Target: sarcosine oxidase subunit gamma from Acetobacteraceae, possibly a single domain of it: MPDPLHARGPLSPSACSYDHGGIRITDMSGRQVAGVALLGGDRAALDATVRQAWGVDLPDTPRIVAGSGLTFAWAGPDQWLALSDAVDDSGPDLEHVLRTTLGPLAAVTDQGDSRVALRISGPGSRDALSRLLPIDLHPRAFSPGNTALTLAGHIGVQVWQVDSCPTYDILVFRSFARSLHHDLCAAARGAARAA

Starting nanobody, numbered sequentially along the chain: EVQLVESGGGVVQPGGSLRLSCVASRIDISLIVMAWYRQTPGNQRDWLATILINGLTVYADSVKGRFTVSRDNAKNTVYLQMNSLRPEDTALYYCRDQRNNYWGQGTLVTVSS

All structures and outcomes here are computed, and none is measured.

## Design 1: L31K

Binder L31, in CDR1, has no steady contact with the target. As long as L31K is included, the binder is predicted to outbind the starting sequence. K31 makes no steady contact either, and binder L56 loses target T100, so the contacts do not explain the gain. L31K becomes part of the parent sequence, on which later changes are made.

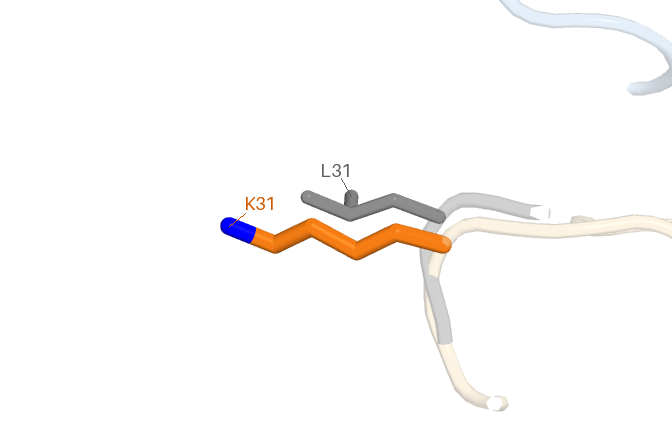
L31K, with no target residue near enough to draw; close-ups show the old side chain in gray, the new in orange and the target in blue. These views use one predicted model apiece and draw its polar contacts as dashes; the text follows the consensus of the predictions, so the two can differ.

## Design 2: Q98M

Binder Q98, in CDR3, rests against target P92. What Q98M does to predicted binding, relative to the parent sequence, is improve it. M98 lies against target G69 and P92, while binder Y37 stops packing against target S90. A backbone hydrogen bond to target G69, present at the start but missing from the parent, returns. The loop may simply be better seated. Q98M is carried forward.

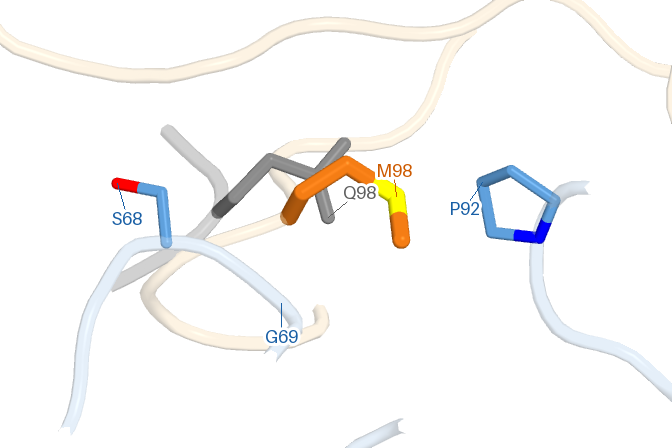
Q98M with target S68, G69 and P92.

## Design 3: N101S

Binder N101, in CDR3, has no lasting target contact. Think of N101S as neutral for predicted binding. S101 also stays clear of the target, which probably explains the indifference, though binder Y37 regains target S90. The parent keeps N101.

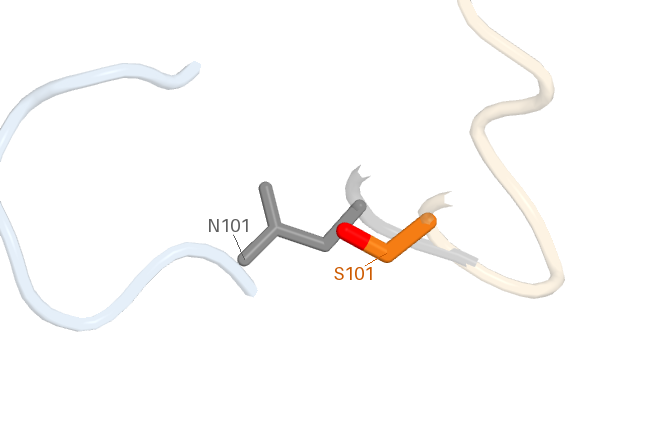
N101S, with no target residue in drawing range.

## Design 4: I32R

Binder I32, in CDR1, only grazes target S68. The predicted call on I32R: it greatly reduces binding. R32 grazes the same residue, so the contacts give no explanation. Perhaps isoleucine supports the loop's shape in a way that a long, charged side chain cannot. I32 stays.

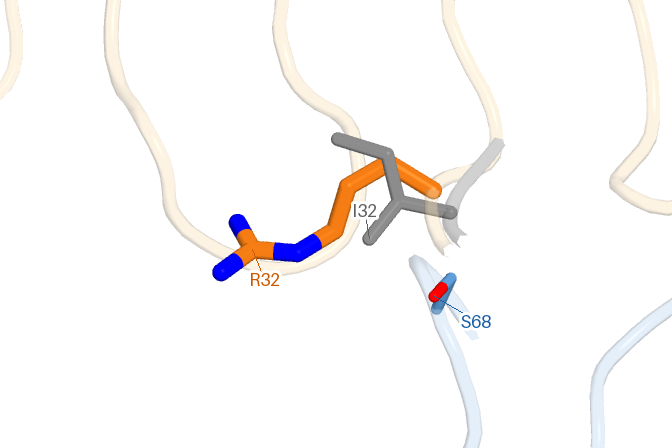
I32R with target S68.

## Design 5: L56Y

Binder L56, in CDR2, sits against T101 on a target helix. Note on L56Y: it sharply weakens predicted affinity. Y56 still meets target T101, so no lost contact accounts for the drop. A rigid, bulky ring may be hard to fit beside the helix. The change is dropped.

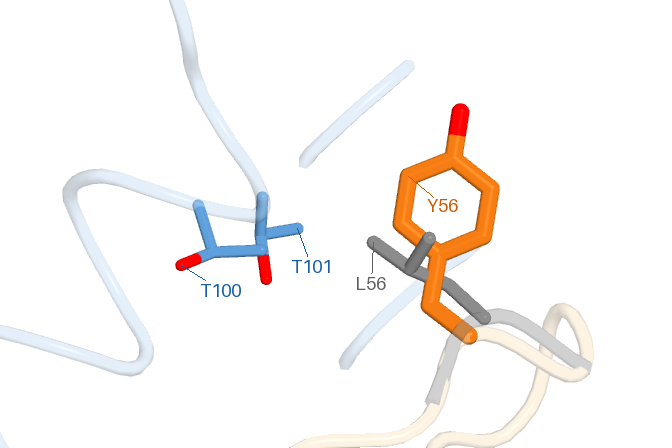
L56Y with target T100 and T101.

## Design 6: V58D

Binder V58, in CDR2, packs against H96, V97 and T100 of that same helix. With V58D included, the binder is expected to underperform the parent sequence. D58 meets target P92 and V97 and hydrogen bonds to the target D93 backbone, but leaves H96 and T100.

The pose shifts: binder W47 trades target D93 and H96 for S90 and G91, binder Y37 loses its hydrogen bond to target S90, and binder V33 reaches target W54. The new bond probably cannot repay lost helix coverage and a charge placed against nonpolar surface. V58 stays.

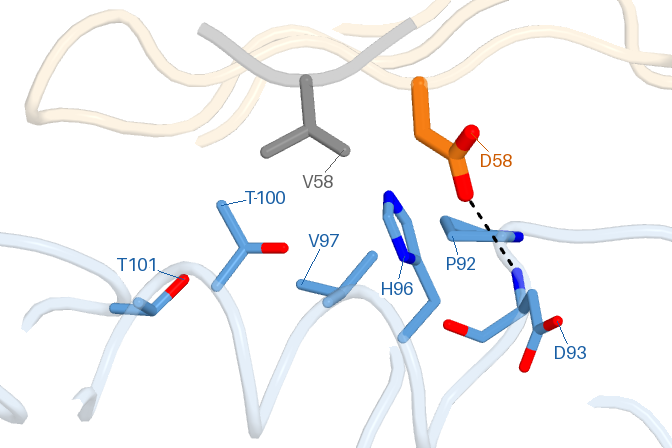
V58D with target P92, D93, H96, V97, T100 and T101.

## Design 7: R96V

Binder R96, at the base of CDR3, lightly brushes target A86, S90 and G91. What R96V does to modelled binding is reduce it. V96 has no steady contact, and the pose moves. Binder Y37 loses its hydrogen bond to target S90, and binder W47 exchanges target D93 and H96 for G91. CDR2 gains packing on target Q52 and A53, but arginine's long reach may help position the binder. R96 stays.

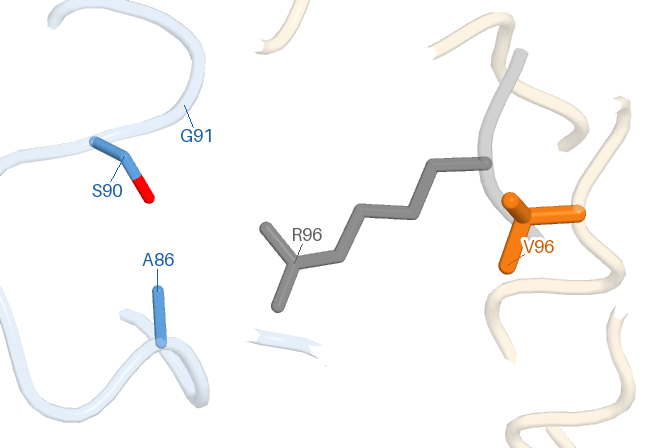
R96V with target A86, S90 and G91.

## Design 8: L52D

Binder L52, in CDR2, nestles against target A53, W54 and T101. Think of L52D as a large downgrade to predicted binding. The variant has no reliably modelled pose, so its contacts cannot be read. Burying a carboxylate in this largely nonpolar patch is a likely cost. L52 stays.

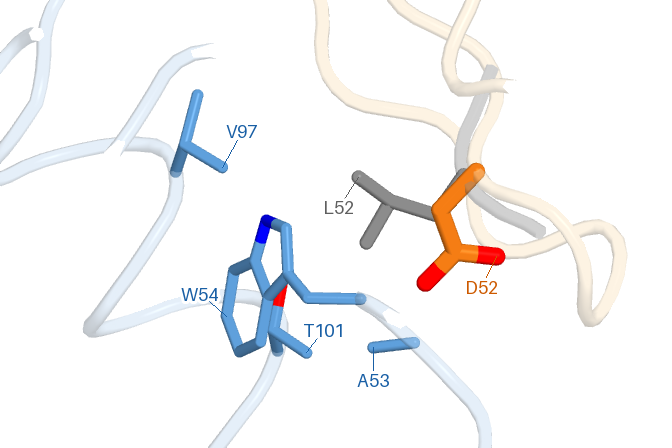
L52D overlaid on the parent's pose, with target A53, W54, V97 and T101.

## Design 9: V58F

Binder V58 still lies against target H96, V97 and T100. The predicted call on V58F: it enhances binding. F58 keeps those partners, and its broad ring plausibly covers the helix more fully. The pose shifts, with binder W47 moving from target D93, H96 and V97 toward S90 and G91, and binder V33 gaining target W54. Similar movements accompany V58D, which points to the ring itself as the benefit. V58F joins L31K and Q98M in the parent sequence.

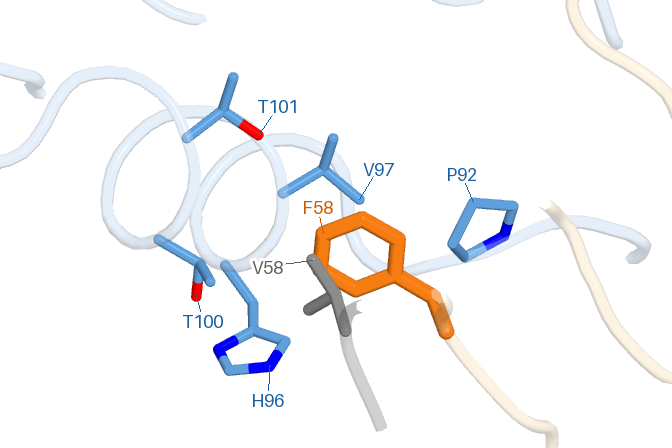
V58F with target P92, H96, V97, T100 and T101.

## Design 10: L56T

Binder L56 touches target T101 in the new parent too. Note on L56T: it leaves predicted affinity about as is. The pose shifts, and T56 only skims target T100. Leucine's packing therefore seems dispensable, which suggests that tyrosine's trouble is its bulk. The parent keeps L56.

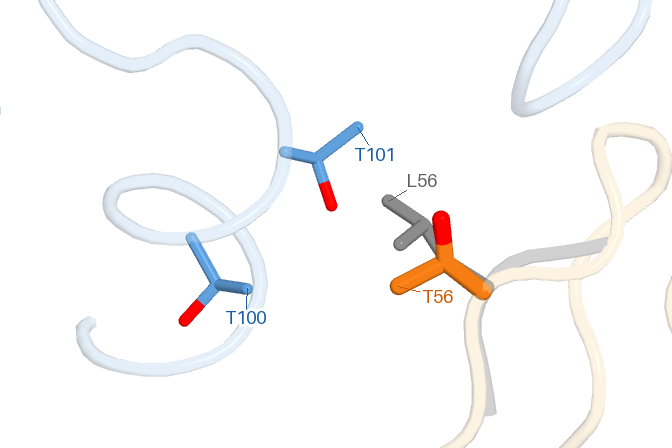
L56T with target T100 and T101.

## Design 11: L52Y

Binder L52 now packs against target A53 and W54. As long as L52Y is included, the binder is predicted to fall far below the parent sequence. Y52 keeps target W54 but swaps A53 for V97, and binder V33 loses target W54. Taken with L52D, this suggests a snug site suited to a medium-sized aliphatic side chain. L52 stays.

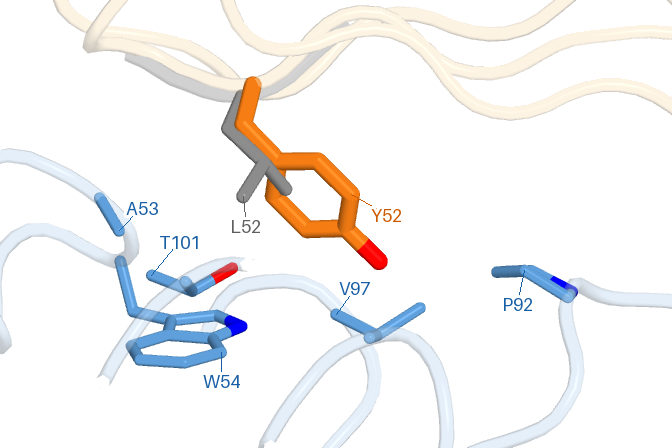
L52Y with target A53, W54, P92, V97 and T101.

## Design 12: I53A

Binder I53, in CDR2, lies across target Q52, A53 and W54, with a backbone hydrogen bond to target A53. What I53A does to predicted binding is essentially nothing. The alanine gives up the packing but keeps the hydrogen bond, so the backbone probably matters more than the side chain here. The parent keeps I53.

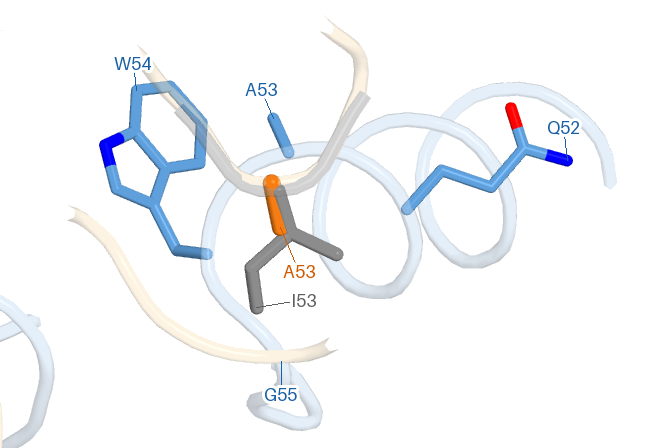
I53A with target Q52, A53, W54 and G55.

## Design 13: F58L

Binder F58 covers target H96, V97 and T100. Think of F58L as a downgrade to computed binding. L58 meets target P92 and V97 but, like aspartate, misses H96 and T100. Binder L56 picks up target T100, while binder N54 stops packing against target Q52. Hydrophobicity alone seems insufficient, and the ring's broad shape likely matters. F58 stays.

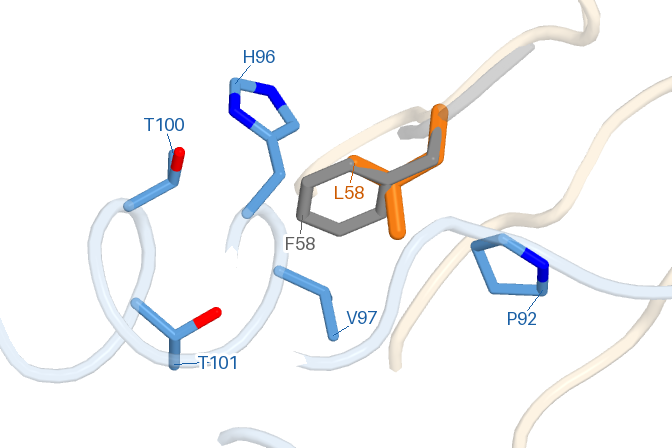
F58L with target P92, H96, V97, T100 and T101.

## Design 14: T50V

Binder T50, in CDR2, makes only glancing contact with target P92. The predicted call on T50V: it does next to nothing to binding. V50 is similar in shape and touches the proline just as lightly, so the threonine hydroxyl appears to add little. The parent keeps T50.

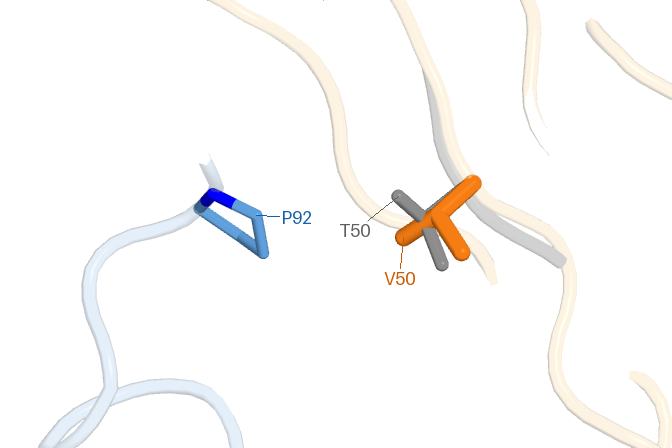
T50V with target P92.

## Design 15: R99M

Binder R99, in CDR3, skims target G67 and S68. Note on R99M: predicted affinity stays about the same. M99 packs against both, and binder V33 gains a backbone hydrogen bond to target S68. However, V33 leaves target W54 and binder L52 leaves target A53, so gains and losses may cancel. The parent keeps R99.

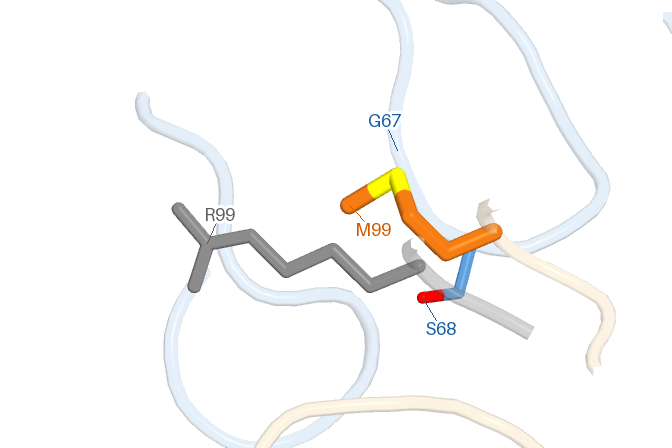
R99M with target G67 and S68.

## Design 16: L56E

Binder L56 rests on target T101. With L56E included, the binder is expected to track the parent sequence closely. E56 packs against T101 and hydrogen bonds to it. Binder V33 and L52 rearrange as with R99M, and binder R99 replaces M98 against target S68. Tolerance of both glutamate and threonine suggests a partly exposed position, where a hydrogen bond gains little over water. The parent keeps L56.

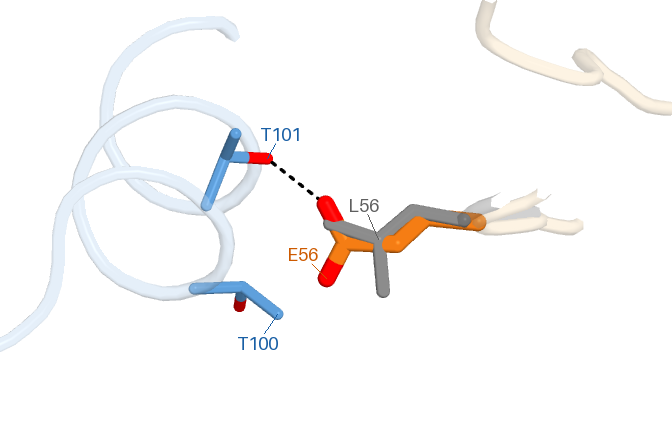
L56E with target T100 and T101.

## Design 17: M98S

Binder M98 now leans on target S68 and forms a backbone hydrogen bond with target G69. What M98S does to modelled binding is very little. S98 keeps that bond but loses the packing. Binder R99 and V33 make backbone hydrogen bonds to target S68, perhaps compensating, while V33 and L52 again lose target W54 and A53, respectively. The parent keeps M98.

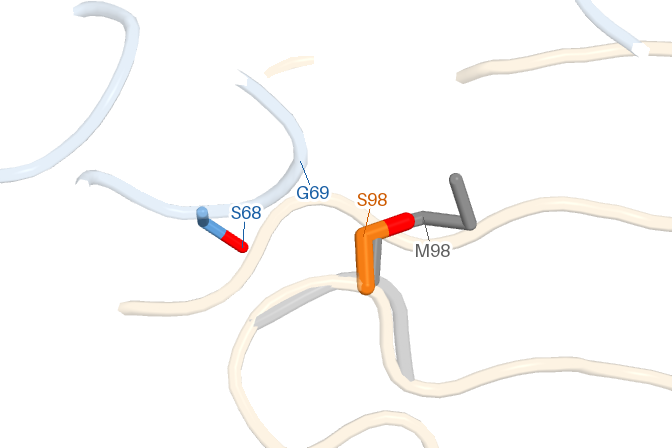
M98S with target S68 and G69, the old binder overlaid on the new pose.

## Design 18: M98Y

Binder M98 again starts with its S68 packing and G69 backbone bond to the target. Think of M98Y as neutral for predicted binding. Y98 keeps the bond and lies against target G69, while binder R99 takes over target S68 and the V33 and L52 rearrangement recurs. Methionine, serine and tyrosine fare alike, so their shared backbone bond likely matters more than size. Why glutamine does less well in the earlier parent remains uncertain. M98 stays.

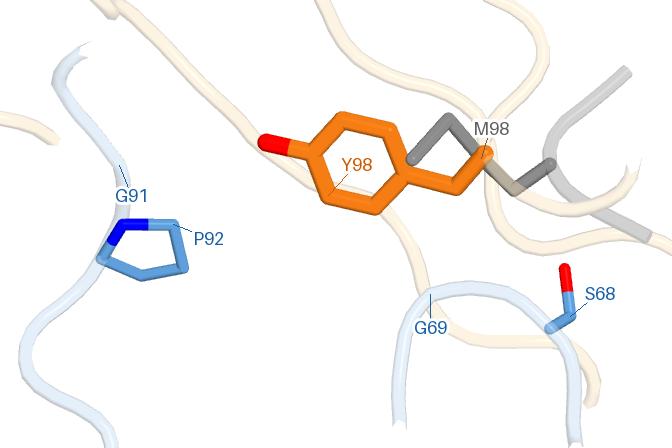
M98Y with target S68, G69, G91 and P92.

## What the predictions favor

The best design carries L31K, Q98M and V58F. It has a confidently modelled interface and is predicted to bind far better than the starting nanobody.

Final sequence: EVQLVESGGGVVQPGGSLRLSCVASRIDISKIVMAWYRQTPGNQRDWLATILINGLTFYADSVKGRFTVSRDNAKNTVYLQMNSLRPEDTALYYCRDMRNNYWGQGTLVTVSS

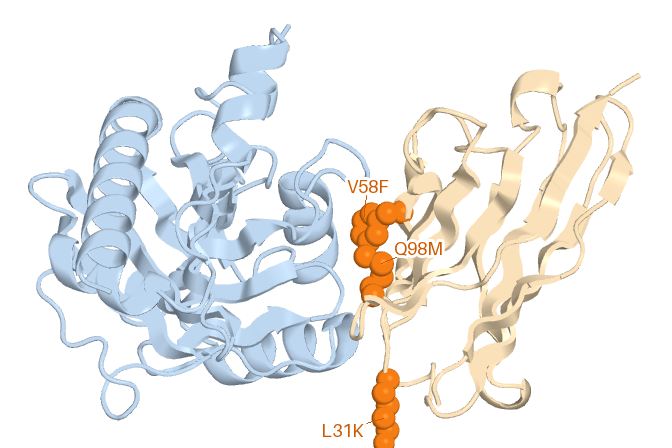
The final complex, with the target in pale blue, the binder in pale orange and side chains that differ from the start as orange spheres.

The predictions favor well-fitted nonpolar side chains in CDR2: leucine at binder 52 against target A53 and W54, and phenylalanine at binder 58 across target H96, V97 and T100. Backbone hydrogen bonds link binder 53 to target A53, binder 54 to target Q52, and binder 98 to target G69, with a range of side chains tolerated at 53 and 98. Binder V33 against target W54 and S68, and framework R45 and W47 along the target S90 to P92 loop, complete the interface, though none of these is varied.

Lysine is favored over leucine at binder 31, and I32 and R96 are worth keeping despite their faint contacts. The changes tried at binder 50, 99 and 101 make little difference, and binder 56 accepts leucine, threonine or glutamate. The predictions argue against aspartate at 52 or 58, tyrosine at 52 or 56, leucine in place of F58, arginine at 32 and valine at 96.